Designing a nanobody against a Microviridae nonstructural protein

The target is a nonstructural protein from an unclassified member of the Microviridae, or possibly one domain of it. The binder is a nanobody of 113 residues.

Target sequence: MLSKLFGIYDSKVGAWLQPFYSQSVGSAERAIERLVADPEHNFCQYASDFTLFELGSFDDATGLHSMLSTPHSLGLFVNYKRRNLEETAVSRVSG

Starting design: EVQLVESGGGVVQPGGSLRLSCVASRITVSENIMAWYRQTPGNQRDWLATIMPLGGPYYADSVKGRFTVSRDNAKNTVYLQMNSLRPEDTALYYCRDLDGKYWGQGTLVTVSS

A model of the two together, with the target as the first chain:
């Protein structure tokens, strides 16, 4: 089974946070949407400082990581914050 | 229905340590984004720490180096180890499941000499 490895880059500090695994880019993006949906969470409050990257994969059958030659940007956390706002607006209109 | 039950709060002297527990039911803590918050009367709830299903954790600057979030999957429990406690850490501490947006009832921590 392959898991994908993701990183979070903090441009204010110039450093990477601890990485996390997810099954897909979609599930990682959904996790970021959850993190930035909470106005009391730093990832929401400073969403323009954090960038989600795909870094590689991990194969649990071999125990090996396969790393991308260059981290692949999946966008700023603020972009995922906008997705939440658009979803909220649609829900309020349809309710 | 999902329940999150915090415990381990109490009165402690400055410089002391406490370990908070959050026992979950009807969710699996290892599959959800879990977080700790605290709140003092009349103030907004402050985020402290987040633990991802596979990765993290992440901490607020005010507690980085002093607090550690962890979990025990067999007990379906999330922990917050709090060291080097200060009077300003006095608050009601909450566990939260960020995926389902559920909150616990809170456990009170008082740090006073």
């Amino acid at each position: 089974m392959l898991s994908k490895l993701f990183g979070i880059y903090d441009s204010k500090v110039g450093a990477w946070l601890q990485p996390f695994y997810s099954q897909s880019v979609g599930s990682a993006e959904r996790a970021i949407e959850r993190l930035v949906a909470d106005p009391e969470h730093n990832f929401c409050q400073y969403a323009s400082d954090f960038t989600l990257f795909e870094l590689g994969s991990f194969d649990d059958a071999t125990g090996l990581h396969s790393m991308l030659s260059t981290p692949h940007s999946l966008g700023l956390f603020v972009n995922y914050k906008r997705r939440n706002l658009e979803e909220t607006a649609v829900s309020r209109v349809s309710g | 229905e999902v329940q999150l039950v915090e415990s381990g709060g109490g009165v402690v002297q400055p410089g002391g340590s406490l370990r908070l527990s959050c026992v979950a039911s009807r969710i699996t803590v290892s599959e959800n984004i879990m977080a700790w918050y605290r709140q003092t009367p009349g103030n907004q709830r402050d985020w402290l720490a987040t633990i991802m299903p596979l990765g993290g954790p992440y901490y607020a600057d005010s507690v980085k180096g002093r607090f550690t979030v962890s979990r025990d999957n067999a007990k379906n429990t999330v922990y917050l180890q709090m060291n080097s406690l200060r009077p300003e850490d006095t608050a009601l501490y909450y566990c939260r499941d960020l995926d389902g947006k559920y909150w616990g009832q809170g456990t009170l921590v008082t740090v006073s000499s």

Every structure and outcome here is a computer prediction, and none has been measured. Residues are numbered sequentially along each chain, not by an antibody scheme.

The starting design lays its CDR2 along a target strand and the loop leading into it. The backbones of binder L54 and G56 hydrogen-bond to those of target Y21 and P19. Binder M52 rests against target F20 and L35, while binder Y58 lies among target I8, L17 and F43 and bonds to the Q18 backbone. Binder W47 and T50 both hydrogen-bond to target H41, and binder Y37 and R96 engage target D38. Along a target helix, binder I33 meets A31 and binder D99 forms a salt bridge with R34.

Each mutant is built from, and compared with, the best design so far, called the reference. Replacements are always in the binder.

1. T50L and G56S change two CDR2 residues, the threonine that hydrogen-bonds to target H41 and the glycine whose backbone pairs with target P19. The mutant ranks lower and is dropped. L50 touches target L35 but cannot bond to H41. S56 bonds to the P19 backbone and touches F20, while binder M52 loses target L35 and binder L54 loses its backbone bond to Y21. The missing hydroxyl or a shifted loop could be responsible.

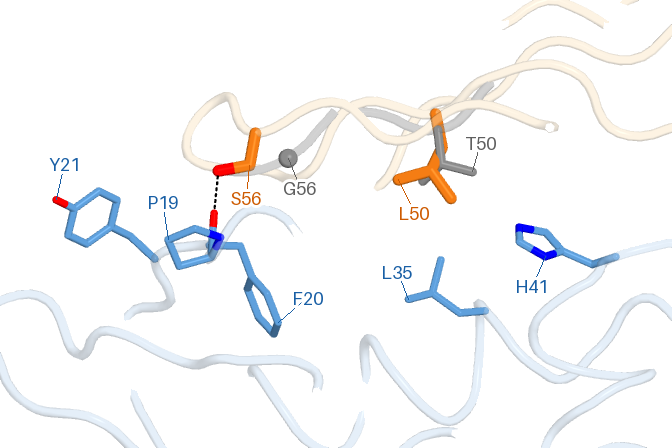
T50L and G56S near target P19, F20, Y21, L35 and H41, with the old binder laid onto the new pose (old side chains gray, new ones orange, target residues blue). Throughout, dashed lines are the polar contacts of just the one model drawn; only those that persist from model to model count as bonds in the text.

2. N32S alters a CDR1 residue with no lasting target contact, and L54Q alters the leucine that lies against target Y21 and pairs with its backbone. This mutant ranks higher, so both replacements enter the reference. S32 stays clear of the target, Q54 keeps both interactions with Y21, and binder D99 now also rests against target R34. Glutamine may suit a partly exposed site better than leucine, but the credit cannot be divided.

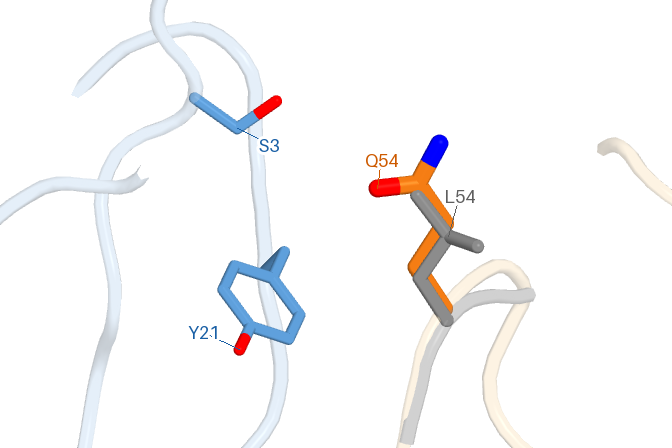
L54Q beside target S3 and Y21.

3. M52F puts an aromatic ring in place of the CDR2 methionine, which in this reference touches target F20. The result ranks lower, and methionine stays. F52 reaches target F20, A31 and L35, but binder Y37 no longer lies against target D38. A rigid ring may fit this hydrophobic patch less well than a flexible chain, even though it touches more.

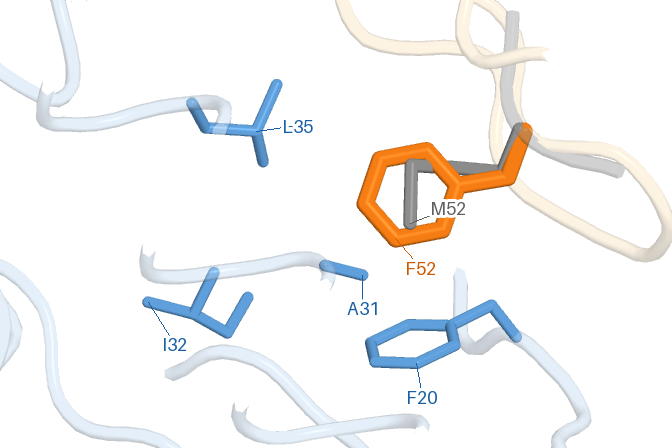
M52F among target F20, A31, I32 and L35.

4. Y58R and L98M come together. Y58, in CDR2, contacts target I8, L17, Q18 and F43 and bonds to the Q18 backbone, whereas L98, in CDR3, only grazes target R34, L35, D38 and H41. The mutant ranks far lower and is discarded. It has no reliably predicted position on the target, so there are no new contacts to read. Putting a charge where a ring sat among hydrophobic side chains is a plausible cause, though L98M may contribute.

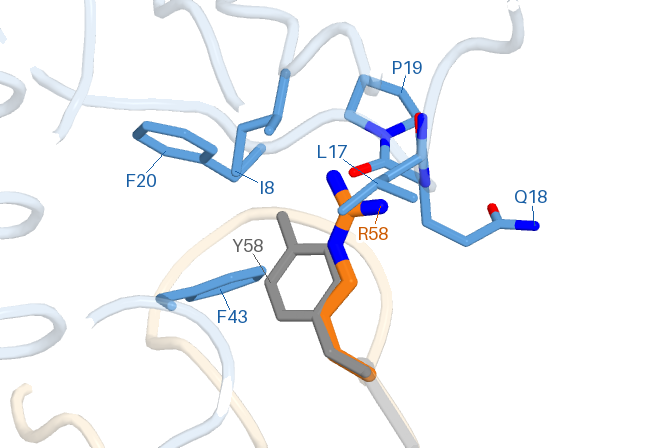
Y58R near target I8, L17, Q18, P19, F20 and F43, with the mutant laid onto the earlier design's pose.

5. I33D swaps the CDR1 isoleucine that rests on target A31 for an acid. It ranks far below the reference, which is unchanged. D33 does form a salt bridge with target R34, but the hydrophobic contact with A31 is gone. The ion pair probably cannot repay the cost of stripping water from a carboxylate beside a nonpolar helix surface.

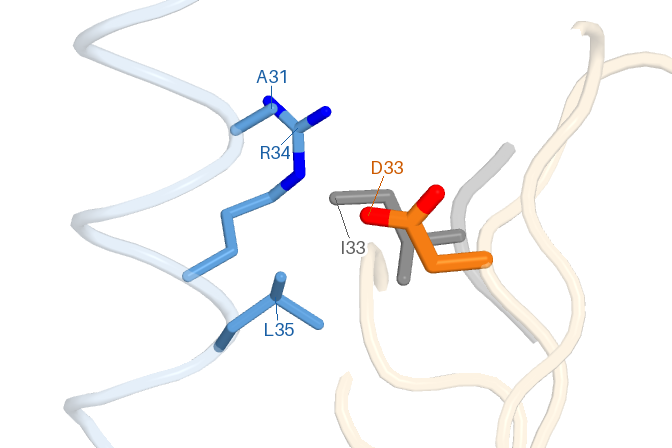
I33D next to target A31, R34 and L35.

6. Q54R and L98D add opposite charges, one at the glutamine paired with target Y21 and one at the leucine skimming target R34, L35, D38 and H41. Together they rank far lower, and neither is kept. R54 retains the Y21 interactions and adds a hydrogen bond to target S3, while the D98 backbone bonds to R34. However, binder Y37, Y58 and D99 lose close contact with target D38, Q18 and R34 respectively. An acid near D38 may be unsettling the interface, although this pair cannot show that by itself.

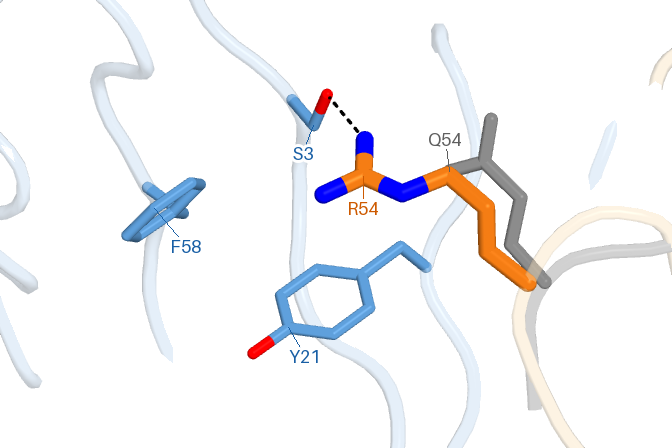
Q54R with target S3, Y21 and F58.

7. S32R places a long, charged side chain at a CDR1 position that makes no persistent contact with the target. The mutant ranks about level with the reference, so serine remains. R32 finds no partner either, which suggests that this side chain faces solvent.

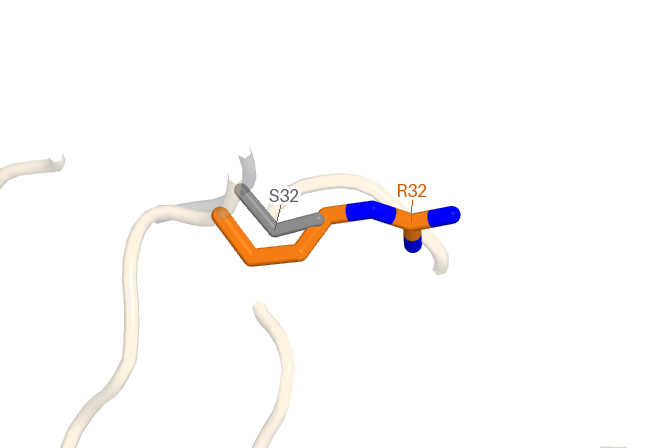
S32R, with no target residue close enough to be drawn.

8. D99N and K101G each remove a charge from CDR3. D99 lies against target R34 and forms a salt bridge with it, while K101 has no regular target contact. The pair ranks higher and becomes the reference. N99 still rests against R34, without the salt bridge, and G101 stays off the target. The ion pair is evidently dispensable in the prediction, perhaps because a neutral amide of similar size is cheaper to take out of water.

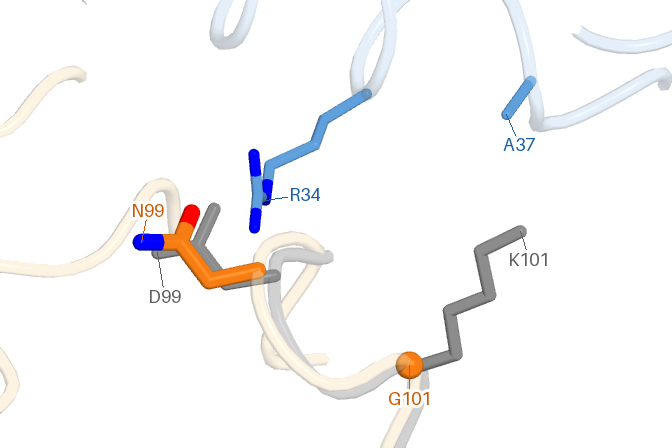
D99N and K101G, with target R34 and A37.

9. P57L replaces a CDR2 proline that only brushes target Q18. The mutant ranks above the reference, and leucine is carried forward. L57 lies against Q18 and hydrogen-bonds to it through its own backbone. Proline has no backbone NH and restricts the shape of a loop, so removing it probably allows this bond to form.

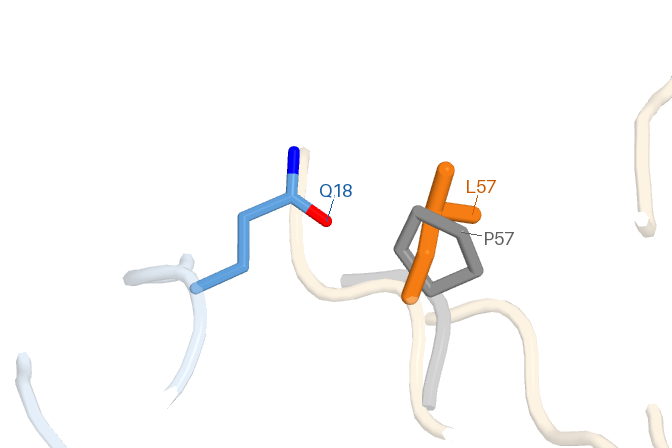
P57L beside target Q18.

10. G101K restores the original lysine at a CDR3 position where glycine makes no sustained target contact. This ranks higher and is adopted. K101 does not engage the target either, so the contacts offer no explanation, though glycine may have left the loop too flexible. Since lysine is preferred here, the gain in mutant 8 most likely came from D99N.

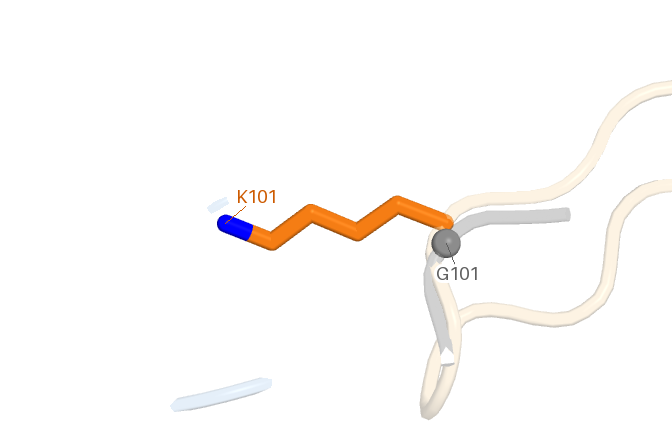
G101K, with no target residue near enough to be shown.

11. T50G removes the CDR2 side chain that hydrogen-bonds to target H41. A lower ranking follows, and threonine is retained. G50 has no stable hold on the target, and binder R45, in the framework, loses a contact it had been making with target E40. Leucine in mutant 1 also gave up the H41 bond, so both results fit a preference for a small side chain with a hydroxyl.

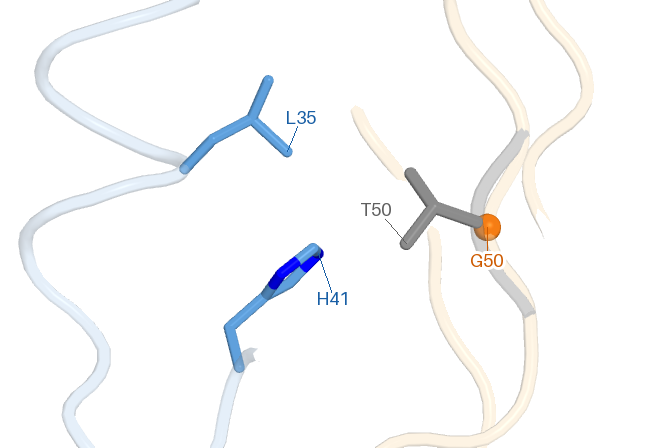
T50G near target L35 and H41.

12. M52W brings the largest aromatic side chain to the methionine that sits against target F20 and L35. The mutant ranks far lower and is set aside. W52 touches target F20, A31 and L35, as phenylalanine did, but binder Y37 loses close contact with target D38, and binder N99 with target R34. The penalty grows with ring size, which suggests that bulk here pushes other parts of the interface apart.

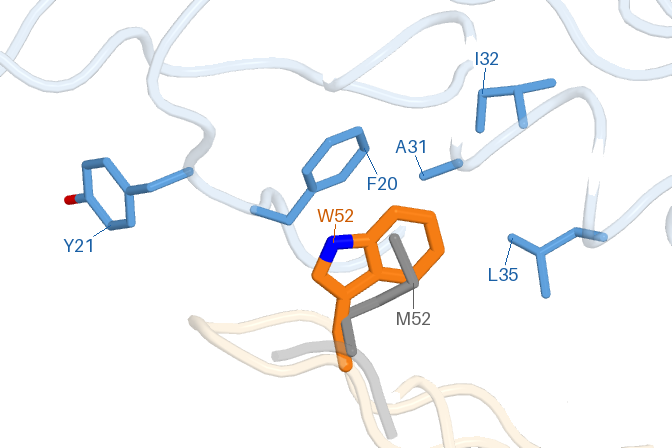
M52W among target F20, Y21, A31, I32 and L35.

13. M52R gives the same position, against target F20 and L35, a flexible but charged side chain. It ranks far beneath the reference, so M52 stays. No dependable binding arrangement is predicted. Arginine would probably bury its charge among nonpolar residues, so the site seems to need a side chain that is both slender and hydrophobic.

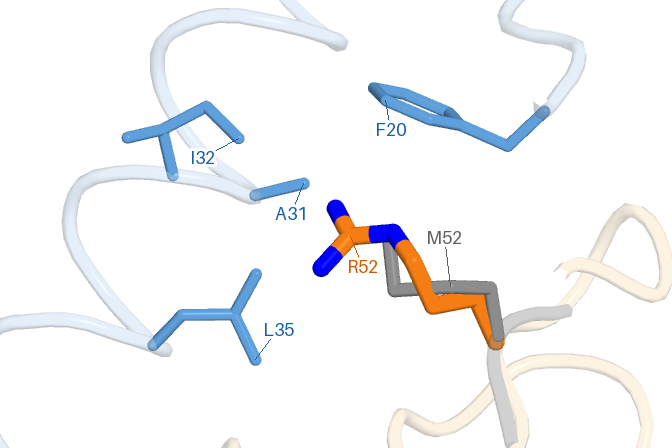
M52R near target F20, A31, I32 and L35, with the mutant laid onto the earlier design's pose.

14. Q54I and N99D change the glutamine paired with target Y21 and the asparagine resting on target R34. The combination ranks lower and is not kept. I54 preserves both interactions with Y21, but D99 now only skims R34. Binder I33 also loses contact with target L35, and binder R45 with target E40. The result agrees with the earlier preference for asparagine at 99, though the branched isoleucine may share the cost.

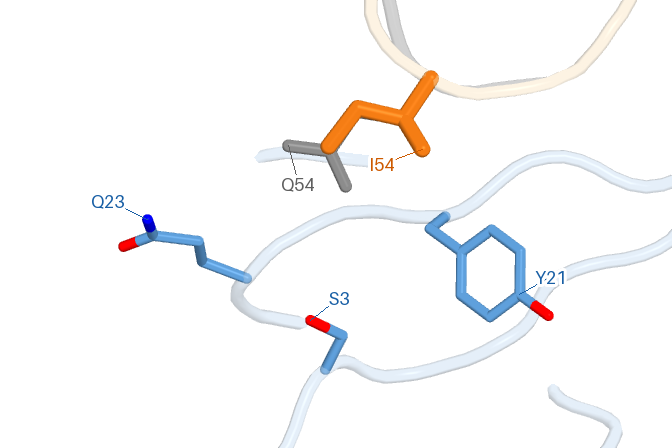
Q54I beside target S3, Y21 and Q23.

15. L57M exchanges the leucine that touches and bonds to target Q18 for another hydrophobic residue. The ranking is essentially unchanged, and the reference keeps leucine. M57 makes the same backbone hydrogen bond, although it no longer lies against Q18 and binder R45 loses contact with target E40. This supports the idea that the backbone at 57 matters more than the side chain.

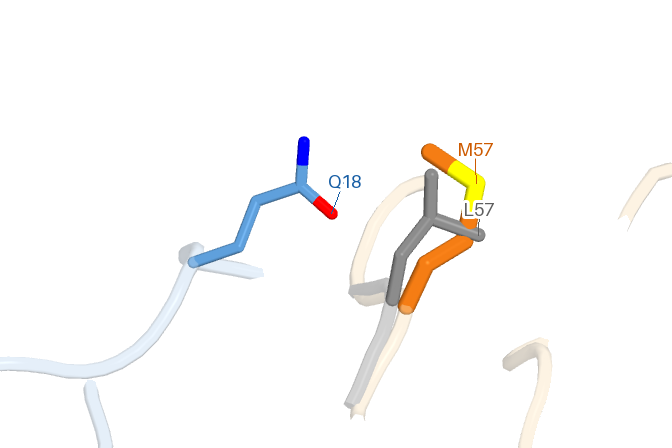
L57M beside target Q18.

16. R96N and L98D both lie in CDR3, where R96 forms a salt bridge with target D38 and L98 lightly touches target R34, L35, D38 and H41. This mutant ranks far lower and is dropped. N96 loses touch with the target, while D98 forms a salt bridge with R34. Binder Y37 and R45 lose close contact with target D38 and E40. Removing a positive charge and adding a negative one near this acidic loop is probably unfavorable, but the two effects cannot be separated.

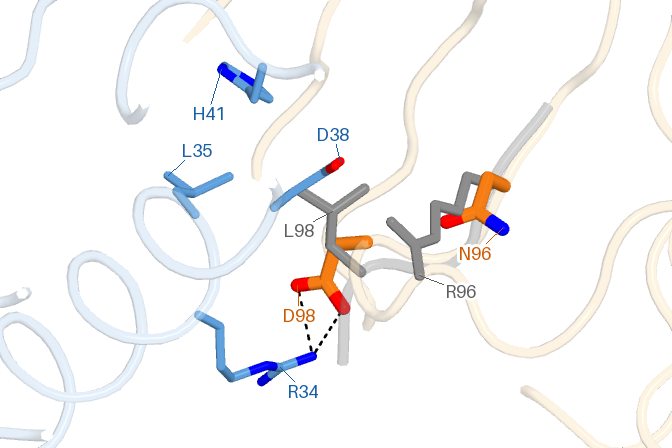
R96N and L98D near target R34, L35, D38 and H41.

17. Q54R now appears alone, at the glutamine that lies against target Y21 and pairs with its backbone. It ranks about the same as the reference, which keeps glutamine. R54 holds the Y21 interactions and again bonds to target S3, with no evident benefit. Arginine's neutrality here points to L98D as the main problem in mutant 6, although the reference has changed since then.

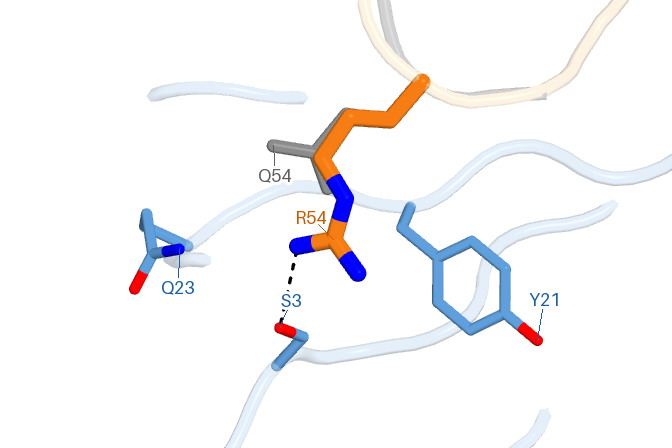
Q54R beside target S3, Y21 and Q23.

18. G55N adds a side chain to a CDR2 glycine that grazes target P19 and F20, and N99S shortens the residue resting on target R34. The mutant ranks lower, leaving the reference as it is. N55 bonds to the P19 backbone and touches Y21, while S99 hardly reaches R34. The reduced R34 contact, or strain from losing a glycine in the turn, may outweigh the new bond.

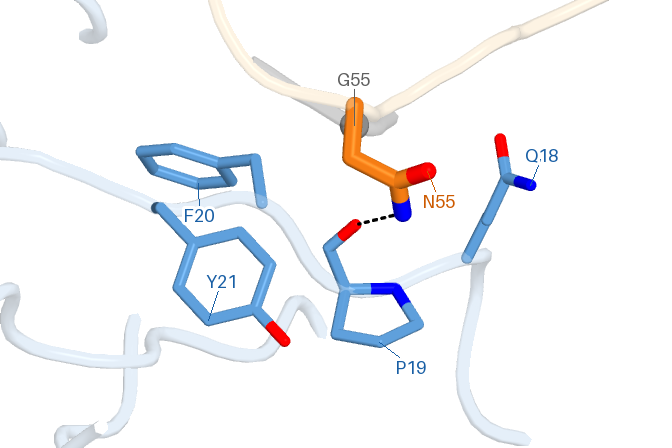
G55N near target Q18, P19, F20 and Y21.

The best design overall is mutant 10, which carries N32S, L54Q, P57L and D99N. It ranks far higher than the starting design, and its interface is predicted with confidence.

Final design: EVQLVESGGGVVQPGGSLRLSCVASRITVSESIMAWYRQTPGNQRDWLATIMPQGGLYYADSVKGRFTVSRDNAKNTVYLQMNSLRPEDTALYYCRDLNGKYWGQGTLVTVSS

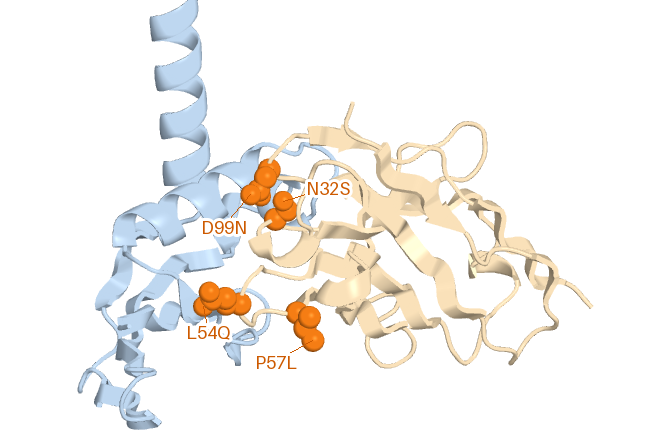
The final complex, with the target pale blue, the binder pale orange and the side chains that differ from the start as orange spheres.

For this target, the predictions favor a CDR2 whose backbone bonds to target Q18, P19 and Y21 through binder positions 57, 56 and 54. Leucine or methionine serves better than proline at 57, and glutamine or arginine serves at 54. The glycines at 55 and 56 are worth keeping, though each was changed only as part of a pair.

On the target's hydrophobic surface, the predictions favor binder I33 against A31 and L35, a slender M52 against F20 and L35, and the ring of Y58 among I8, L17 and F43. At the polar edge, binder T50 and W47 bond to target H41, Y37 and R96 hold target D38, and R45 pairs with target E40. Of these polar partners, only T50 was tested alone. Against target R34, a neutral asparagine at binder 99 is preferred. Away from the interface, binder 32 accepts serine or arginine, and 101 does better with lysine than glycine.

The predictions argue against rings or arginine at binder 52, an acid at 33 and probably at 98, and losing the hydroxyl at 50. Above all, a salt bridge to target R34 is a poor reason to add an acid, since the mutants that gained one rank far lower.